# Sequential edits to a 70-residue minibinder for a PadR family transcriptional regulator

Target, PadR family transcriptional regulator from Bacteroidota (possibly one domain of it): MKKISKELIGTSTIPIILSVLSKKESYGYEIIQRIKELSNGQIEWGEGTIYPVLHKLEKKGYITSSWKTSGSGRKRKYYNINIKGEQKLVSEKENWTVIHQLILKLWNIEPNLI

Starting minibinder: SSERRKRRLRRKMREYRRRSDEAERRLAASNGDSEADVINQFLANFYGILFLIARAMLRAILRAEEEEEQ

A model of the two together, with the target as the first chain:
Amino acid sequence: MKKISKELIGTSTIPIILSVLSKKESYGYEIIQRIKELSNGQIEWGEGTIYPVLHKLEKKGYITSSWKTSGSGRKRKYYNINIKGEQKLVSEKENWTVIHQLILKLWNIEPNLI
Amino acid sequence: SSERRKRRLRRKMREYRRRSDEAERRLAASNGDSEADVINQFLANFYGILFLIARAMLRAILRAEEEEEQ
Repeated sequence: MKKISKELIGTSTIPIILSVLSKKESYGYEIIQRIKELSNGQIEWGEGTIYPVLHKLEKKGYITSSWKTSGSGRKRKYYNINIKGEQKLVSEKENWTVIHQLILKLWNIEPNLI
Repeated sequence: SSERRKRRLRRKMREYRRRSDEAERRLAASNGDSEADVINQFLANFYGILFLIARAMLRAILRAEEEEEQ
């Protein structure tokens, strides 16, 4: 259960991060806070989870980065999704929809009689 | 004990079902906010999978008990 939960969370970071960046450019701390807000606190990912994924997405060419001054006046590394990243987001959302339909079918095939 | 494990699994199944259903309701009520939709789709899938795993574990216990009684 615990290891499976960790693996499920790990596979979800890509589409979630890309969806936040598809709305506007953002930096690591802001992304972390936005995910927590959108999930009503159910997802509290930290820097150790987010930054490796951001670096991977940048290396694969789905996002780009630049240094800018935030609203607080601090210099931050901002990330921007590009067209390859938008296409990746679309395919990931399609995969999650297929998984959702499979889950619903499995619930109905073997109903819980507890 | 086996009875304690079954009770724990049934409790987990109810909680996972409840959380998945909540995420489903948020998806159904969505006005197209793609950020929130991705999050709620993940939560629905996450708890849905956990429910299926807990159910499979409970059924394995029940099957093993049935075989011992035969």

No laboratory affinity data support what follows; structures, contacts and binding outcomes alike are computed predictions.

## E24T

The first mutant is built on the starting design, the first incumbent (the best design so far). Binder Glu24, in helix 1, hydrogen-bonds to target His100 and lies against it. As a variant of the incumbent, E24T is predicted to be a stronger binder of the target, so Thr24 is carried forward. Thr24 keeps both the hydrogen bond and the contact. The contacts therefore do not explain the gain, though they suggest that a negative charge is not needed here.

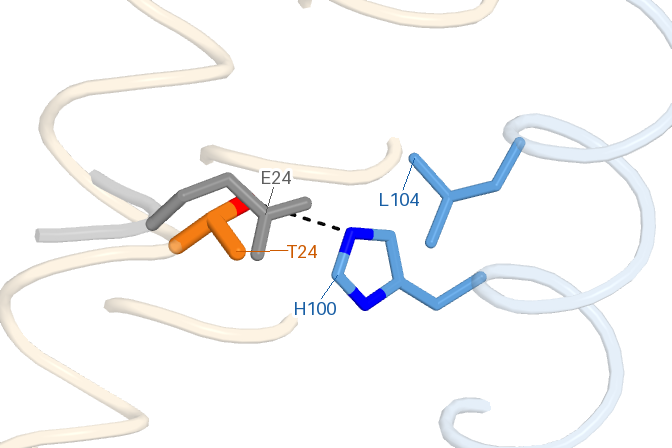
Close-up of E24T, with the old side chain in gray, the new one in orange and target residues His100 and Leu104 in blue. In every panel, a dashed line is a polar contact in that particular model; the text goes by what most predictions agree on, which may be fewer bonds.

## N45D/I53V

Both edits lie in binder helix 2. Asn45 hydrogen-bonds to the backbone of target Trp96 and touches Trp96, Ile99, His100 and Ile103; Ile53 touches Met1 and Ile4. The computed annotation for N45D/I53V is that it makes the binder bind the target much worse, and the incumbent stands. The model finds no reliable pose, so no new contacts can be read. A likely reason is that Asp45 brings a negative charge to a largely nonpolar surface, but the edits are not separated.

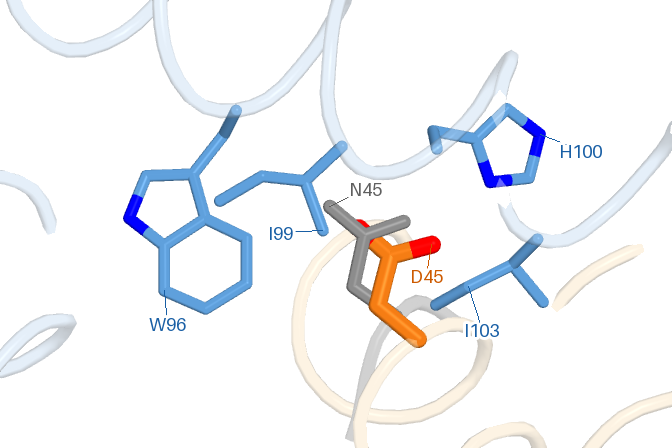
Close-up of N45D, with target residues Trp96, Ile99, His100 and Ile103.

## L50A/F51I

In helix 2, Leu50 sits loosely near target Met1, Ser5 and Leu8, while Phe51 rests on Trp107. As a result of L50A/F51I, predicted affinity decreases, and neither edit is kept. Ala50 comes only marginally near Ile4, whereas Ile51 still reaches Trp107. Elsewhere, binder Ser20 loses Trp107 and Arg59 loses Glu110. The smaller nonpolar side chains probably cover less of the target, though the mutant cannot say which edit matters more.

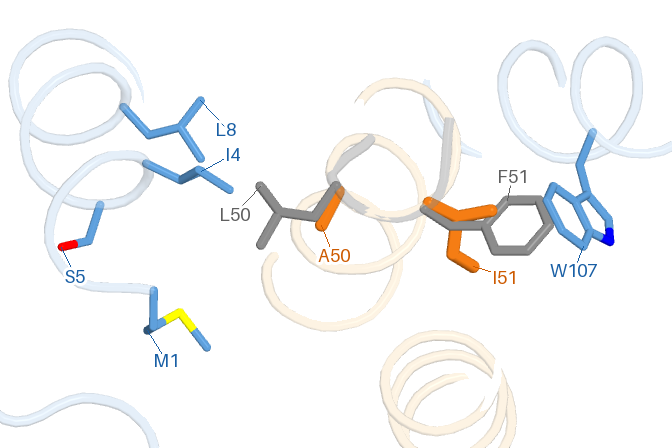
Close-up of L50A/F51I, with target residues Met1, Ile4, Ser5, Leu8 and Trp107.

## Y16R

Tyr16, in helix 1, lies against target Met1. It is the Y16R variant whose binding is assessed here, and that binding is predicted to be far weaker than that of the incumbent, which stays unchanged. No dependable pose emerges for Arg16. Replacing an aromatic ring with a charged side chain beside nonpolar Met1 is a plausible cause.

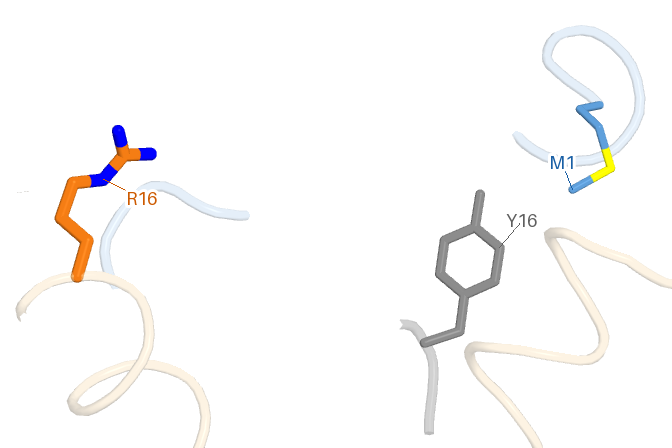
Close-up of Y16R, laid onto the earlier design's pose, with target residue Met1.

## Q41A

Gln41, in helix 2, touches target Trp96 and His100 and hydrogen-bonds to His100. Q41A leaves the binder a weaker one, by prediction, and Gln41 is retained. Ala41 makes only slight contact with Trp96. Binder Asn45 gains a hydrogen bond to His100 and Ile39 gains Ile43, but Thr24 loses its hydrogen bond to His100, and Ile49 and Leu52 lose Ile103. Alanine is probably too short to replace what glutamine provides.

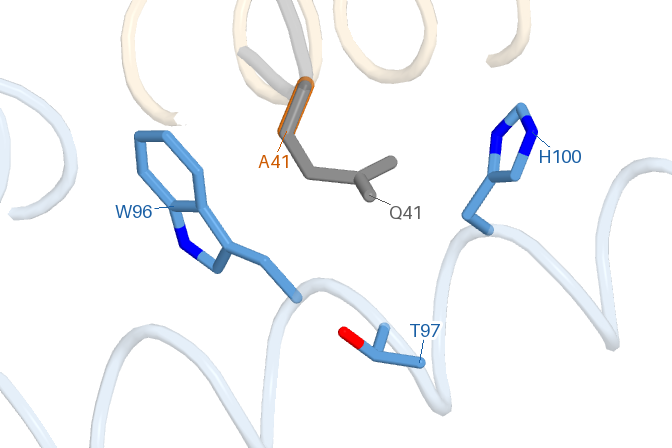
Close-up of Q41A, with target residues Trp96, Thr97 and His100.

## G48A

Gly48, in helix 2, comes just within reach of target Ile103 and Trp107. The model estimates that G48A diminishes binding, and the glycine stays. Ala48 contacts both residues more firmly, and binder Val38 gains Trp96. In exchange, Thr24 loses its contact and hydrogen bond with His100, and Leu52 loses Ile103. Even one added methyl group may crowd this position, which would offset its own new contacts.

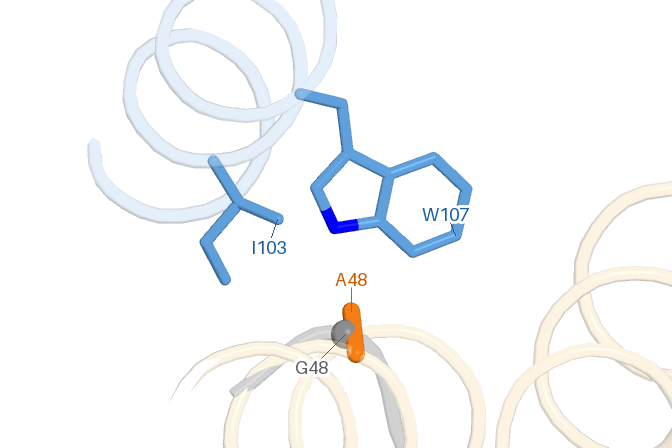
Close-up of G48A, with target residues Ile103 and Trp107.

## Q41L/R55F

Both positions are in helix 2. Gln41 touches target Trp96 and His100 and hydrogen-bonds to His100; Arg55 hydrogen-bonds to the backbone of Leu106 and Trp107. As a variant of the incumbent, Q41L/R55F is predicted to bind the target more strongly, and both edits are carried forward. Leu41 touches Trp96, Thr97 and His100, and Phe55 reaches Leu113. Asn45 adds a hydrogen bond to the backbone of His100, while Ser20 loses Trp107 and both Ile49 and Leu52 lose Ile103. Nonpolar side chains seem to suit these surroundings, but the pair shares the credit.

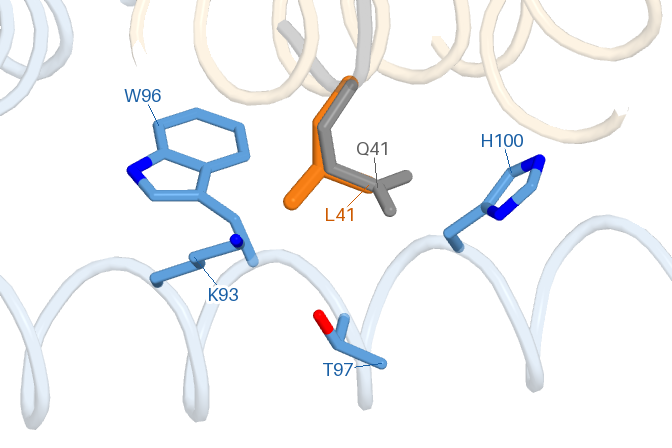
Close-up of Q41L, with target residues Lys93, Trp96, Thr97 and His100.

## G48V/R59W

Gly48 sits near target Ile103 and Trp107; Arg59, further along helix 2, has no steady target contact. The computed annotation for G48V/R59W is that the binder binds the target much worse, so the incumbent remains. No trustworthy pose is available. Valine is bulkier than the alanine tried earlier at position 48, so crowding is again a reasonable inference, although a contribution from Trp59 cannot be excluded.

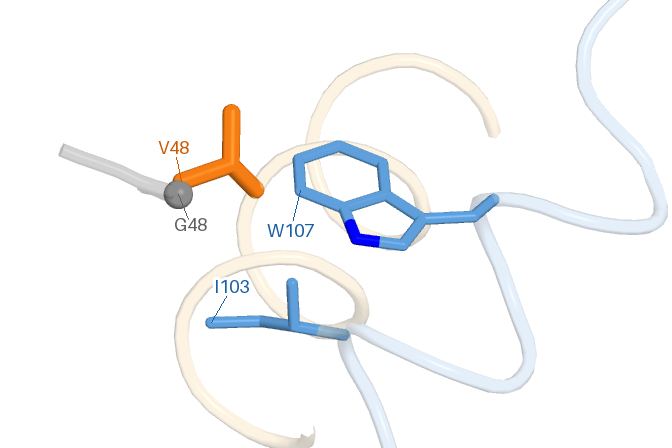
Close-up of G48V, laid onto the earlier design's pose, with target residues Ile103 and Trp107.

## S34T/N45I

Ser34, in helix 2, lies loosely near target Ser19 and Ser22. Asn45 hydrogen-bonds to the backbone of Trp96 and His100 and touches Trp96, Ile99, His100 and Ile103. As a result of S34T/N45I, predicted affinity increases, and both edits enter the incumbent. Thr34 now meets Leu89, while Ile45 keeps all four side-chain neighbors without the hydrogen bonds. Binder Asp37 gains a salt bridge with Lys93 and Val38 gains Trp96; Leu41 loses Thr97 and Ile49 loses Leu8. A nonpolar residue at 45 plausibly matches its surroundings better, but the edits are not isolated.

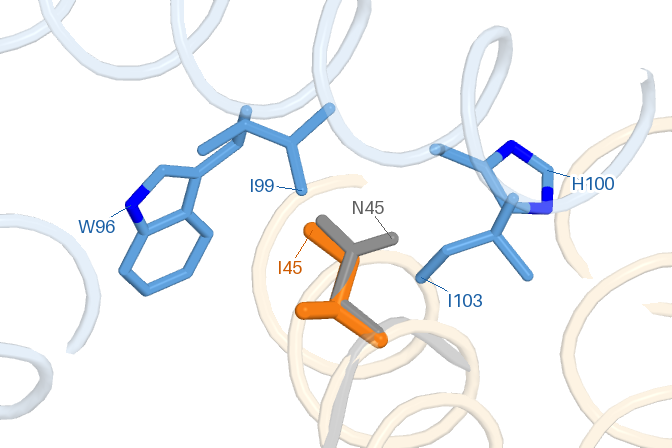
Close-up of N45I, with target residues Trp96, Ile99, His100 and Ile103.

## Y47W

Tyr47, in helix 2, hydrogen-bonds to target Gln42. It is the Y47W variant that is assessed here, and its predicted binding is about on par with that of the incumbent, which keeps Tyr47. Trp47 also hydrogen-bonds to Gln42. That shared interaction, from another large aromatic residue, probably accounts for the similar result.

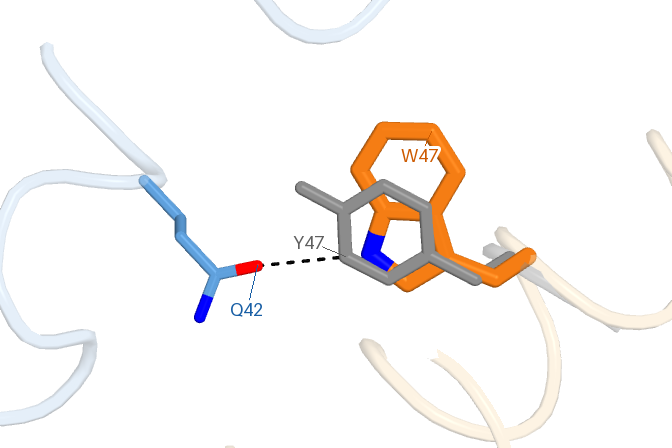
Close-up of Y47W, with target residue Gln42.

## F42N

Phe42, in helix 2, touches target Ser12, Ile16, Ile43, Trp45 and Trp96. F42N leaves the binder far weaker, according to the prediction, and is dropped. The model offers no reliable pose for Asn42. A small polar side chain is likely a poor substitute for an aromatic ring among mostly nonpolar neighbors.

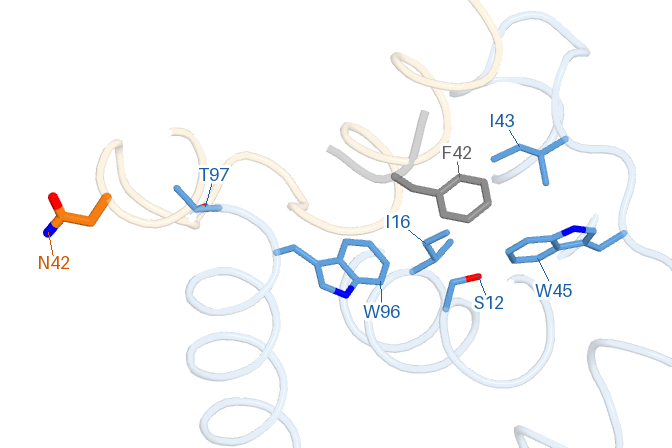
Close-up of F42N, laid onto the earlier design's pose, with target residues Ser12, Ile16, Ile43, Trp45, Trp96 and Thr97.

## A64E

Ala64, near the end of helix 2, has no steady contact with the target. The model estimates that A64E leaves binding about unchanged, and Ala64 stays. Glu64 makes no steady contact either. In helix 1, Met13 loses Leu113 and Arg14 loses Ile114, with little apparent effect. Distance from the target probably explains the tolerance.

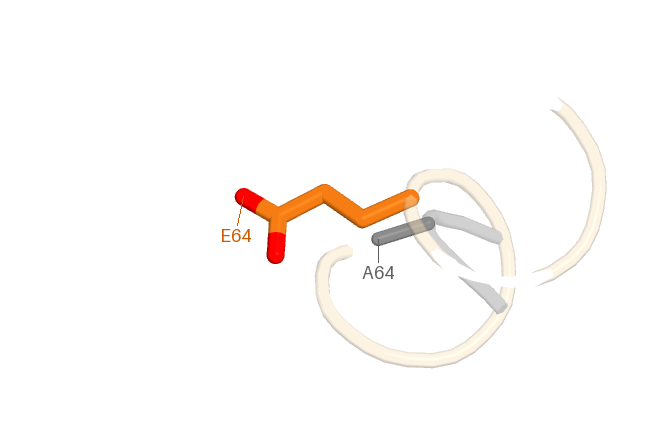
Close-up of A64E, with no target residue near enough to be drawn.

## R17I/T24A

Both residues are in helix 1. Arg17 lies against target Trp107 and Ile114; Thr24 touches His100 and hydrogen-bonds to it. As a variant of the incumbent, R17I/T24A is predicted to be a far weaker binder, and both edits are rejected. Ile17 keeps only Trp107, and Ala24 has just a marginal contact with His100. New contacts from Leu41 to Thr97, Ala44 to His100 and Ile49 to Leu8 do not compensate; Met13, Arg14 and Asp37 lose contacts with Leu113, Ile114 and Lys93 respectively. Losing the polar group at 24 may contribute, but the two edits are confounded.

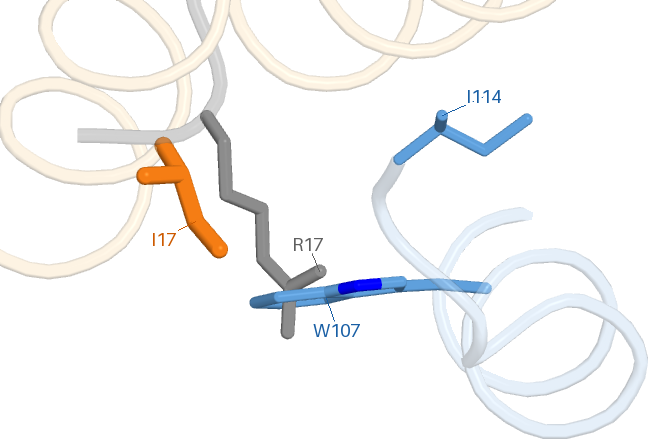
Close-up of R17I, with target residues Trp107 and Ile114.

## Y16F/L52F

Tyr16, in helix 1, now has only slight contact with target Met1; Leu52, in helix 2, touches Leu106. The computed annotation for Y16F/L52F is that the binder binds the target about as well as before, so the incumbent is unchanged. Phe16 has no steady contact, Phe52 touches Leu106 and Trp107, and Ile49 gains Leu8. Both edits preserve nonpolar bulk, which may be why the pair is tolerated.

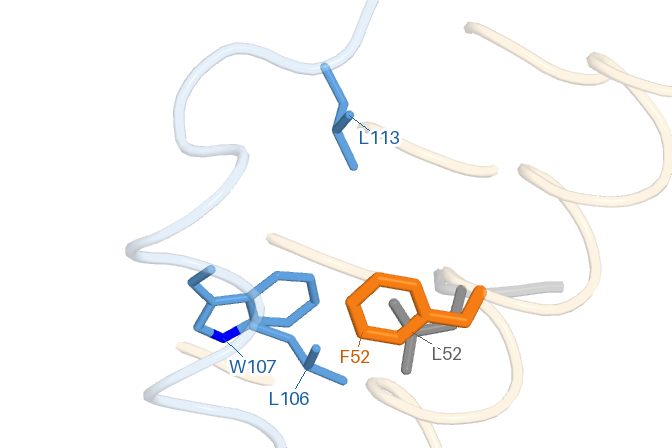
Close-up of L52F, with target residues Leu106, Trp107 and Leu113.

## R14A/L43E

Arg14, in helix 1, lies against target Ile114; Leu43, in helix 2, touches Gln42 and Ile43. As a result of R14A/L43E, predicted affinity decreases, and neither edit is kept. Ala14 has no steady contact, and Glu43 only skims Ser39 and Gln42. Tyr47 also loses its hydrogen bond to Gln42, despite gains from Phe42 to Ile9, Ile49 to Leu8 and Ile53 to Met1. A charged residue probably suits the area near Ile43 poorly, though the loss at 14 may also count.

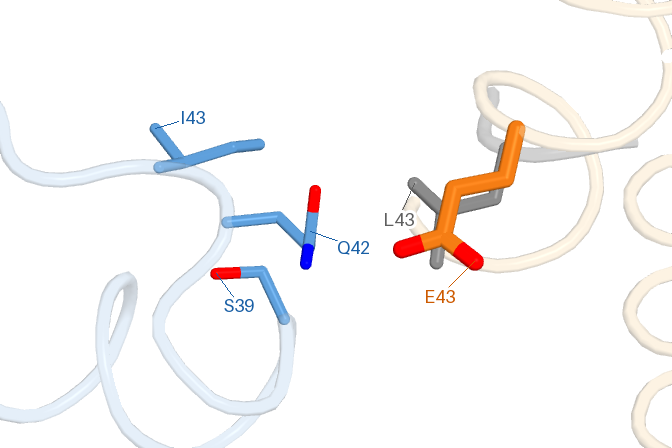
Close-up of L43E, with target residues Ser39, Gln42 and Ile43.

## R26N/I45W

Arg26, in helix 1, sits loosely near target Asn40 and Gln42; Ile45, in helix 2, touches Trp96, Ile99, His100 and Ile103. It is the R26N/I45W variant that is assessed here, and its predicted binding is weaker than that of the incumbent, which stands. Asn26 has no steady contact. Trp45 keeps Trp96 and Ile99 but loses His100 and Ile103. Leu41, Ala44 and Phe46 gain Thr97, His100 and Ile9, while Met13 loses Leu113 and Asp37 loses contact with Lys93. Tryptophan may be too large for position 45, but R26N is not ruled out.

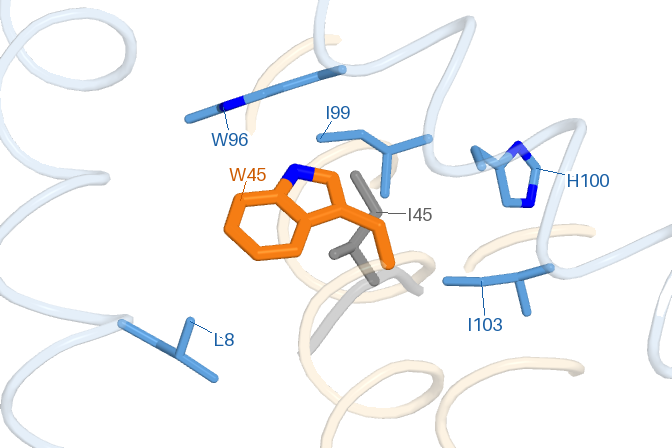
Close-up of I45W, with target residues Leu8, Trp96, Ile99, His100 and Ile103.

## L43K/F46Y

Both positions are in helix 2: Leu43 touches target Gln42 and Ile43, and Phe46 touches Leu8. L43K/F46Y leaves the binder much weaker in the prediction, and the incumbent is retained. The binder shifts on the target, neither new side chain holds a steady contact, and Met13 loses Leu113. Adding a charge at 43 and a polar hydroxyl at 46 probably disfavors these nonpolar contacts, but their effects cannot be separated.

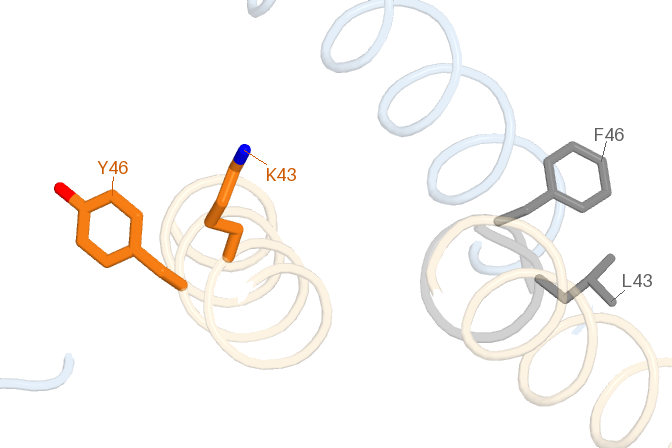
Close-up of L43K/F46Y, with the old binder laid onto the new pose and no target residue near enough to be drawn.

## A44V/Y47F

Both residues are in helix 2. Ala44 makes slight contact with target His100, and Tyr47 hydrogen-bonds to Gln42. The model estimates that A44V/Y47F diminishes binding, and neither edit is adopted. Val44 touches His100 and Ile103, but Phe47 has only slight contact with Gln42. Leu27 gains His100, Ile49 gains Leu8 and Ile53 gains Met1, while Ile45 loses His100. Phenylalanine cannot make the side-chain hydrogen bond of tyrosine, a likely but unisolated factor.

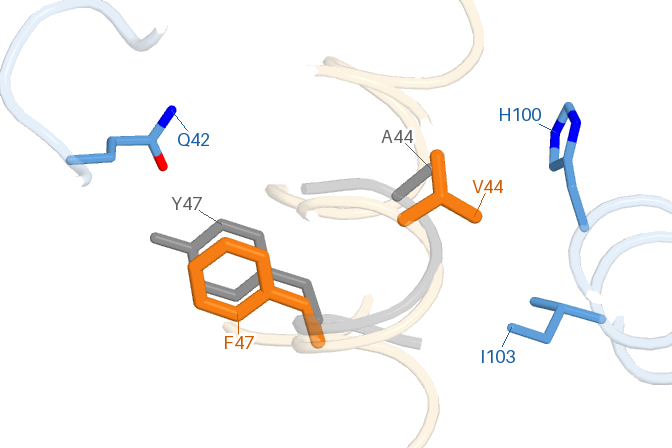
Close-up of A44V/Y47F, with target residues Gln42, His100 and Ile103.

## The resulting design

The overall best design carries E24T, S34T, Q41L, N45I and R55F. Its predicted binding is far stronger than that of the starting design.

Final minibinder: SSERRKRRLRRKMREYRRRSDEATRRLAASNGDTEADVINLFLAIFYGILFLIAFAMLRAILRAEEEEEQ

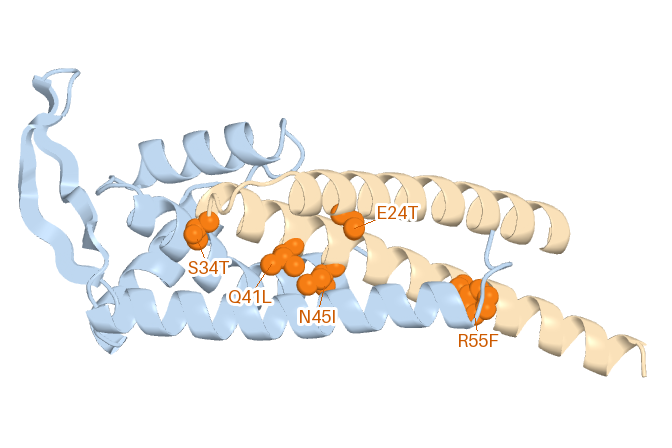
The whole final complex, with the target in pale blue, the binder in pale orange and the side chains that differ from the start as orange spheres.

## What this target wants from a binder

The predictions favor a largely nonpolar face on helix 2. Phe42 is the clearest single requirement: it sits among Ser12, Ile16, Ile43, Trp45 and Trp96, and asparagine fails there. Positions 41 and 45, facing Trp96 and His100, appear to favor medium-sized nonpolar side chains. Alanine is too small at 41; at 45, the mutants with aspartate or tryptophan do worse, though each carries a second edit. Leucine at 43 and phenylalanine at 46 look worth keeping, with the same caution about paired edits.

Polar groups help in particular places. Thr24 meets His100, and Tyr47 meets Gln42; tryptophan also serves at 47. Glu35 forms salt bridges with Lys23 and Arg34, and Asp37 forms one with Lys93, although neither acidic residue is tested directly.

Position 48 favors glycine, since alanine alone weakens predicted binding. In helix 1, arginine is unfavorable at 16, while phenylalanine is tolerated alongside L52F. Phe55 is compatible with the stronger design, but its own contribution remains unknown.

The main things to avoid are charge within the nonpolar contacts, added bulk at 48, and judging an edit by its new contacts alone: several mutants gain contacts and are still predicted to bind less well.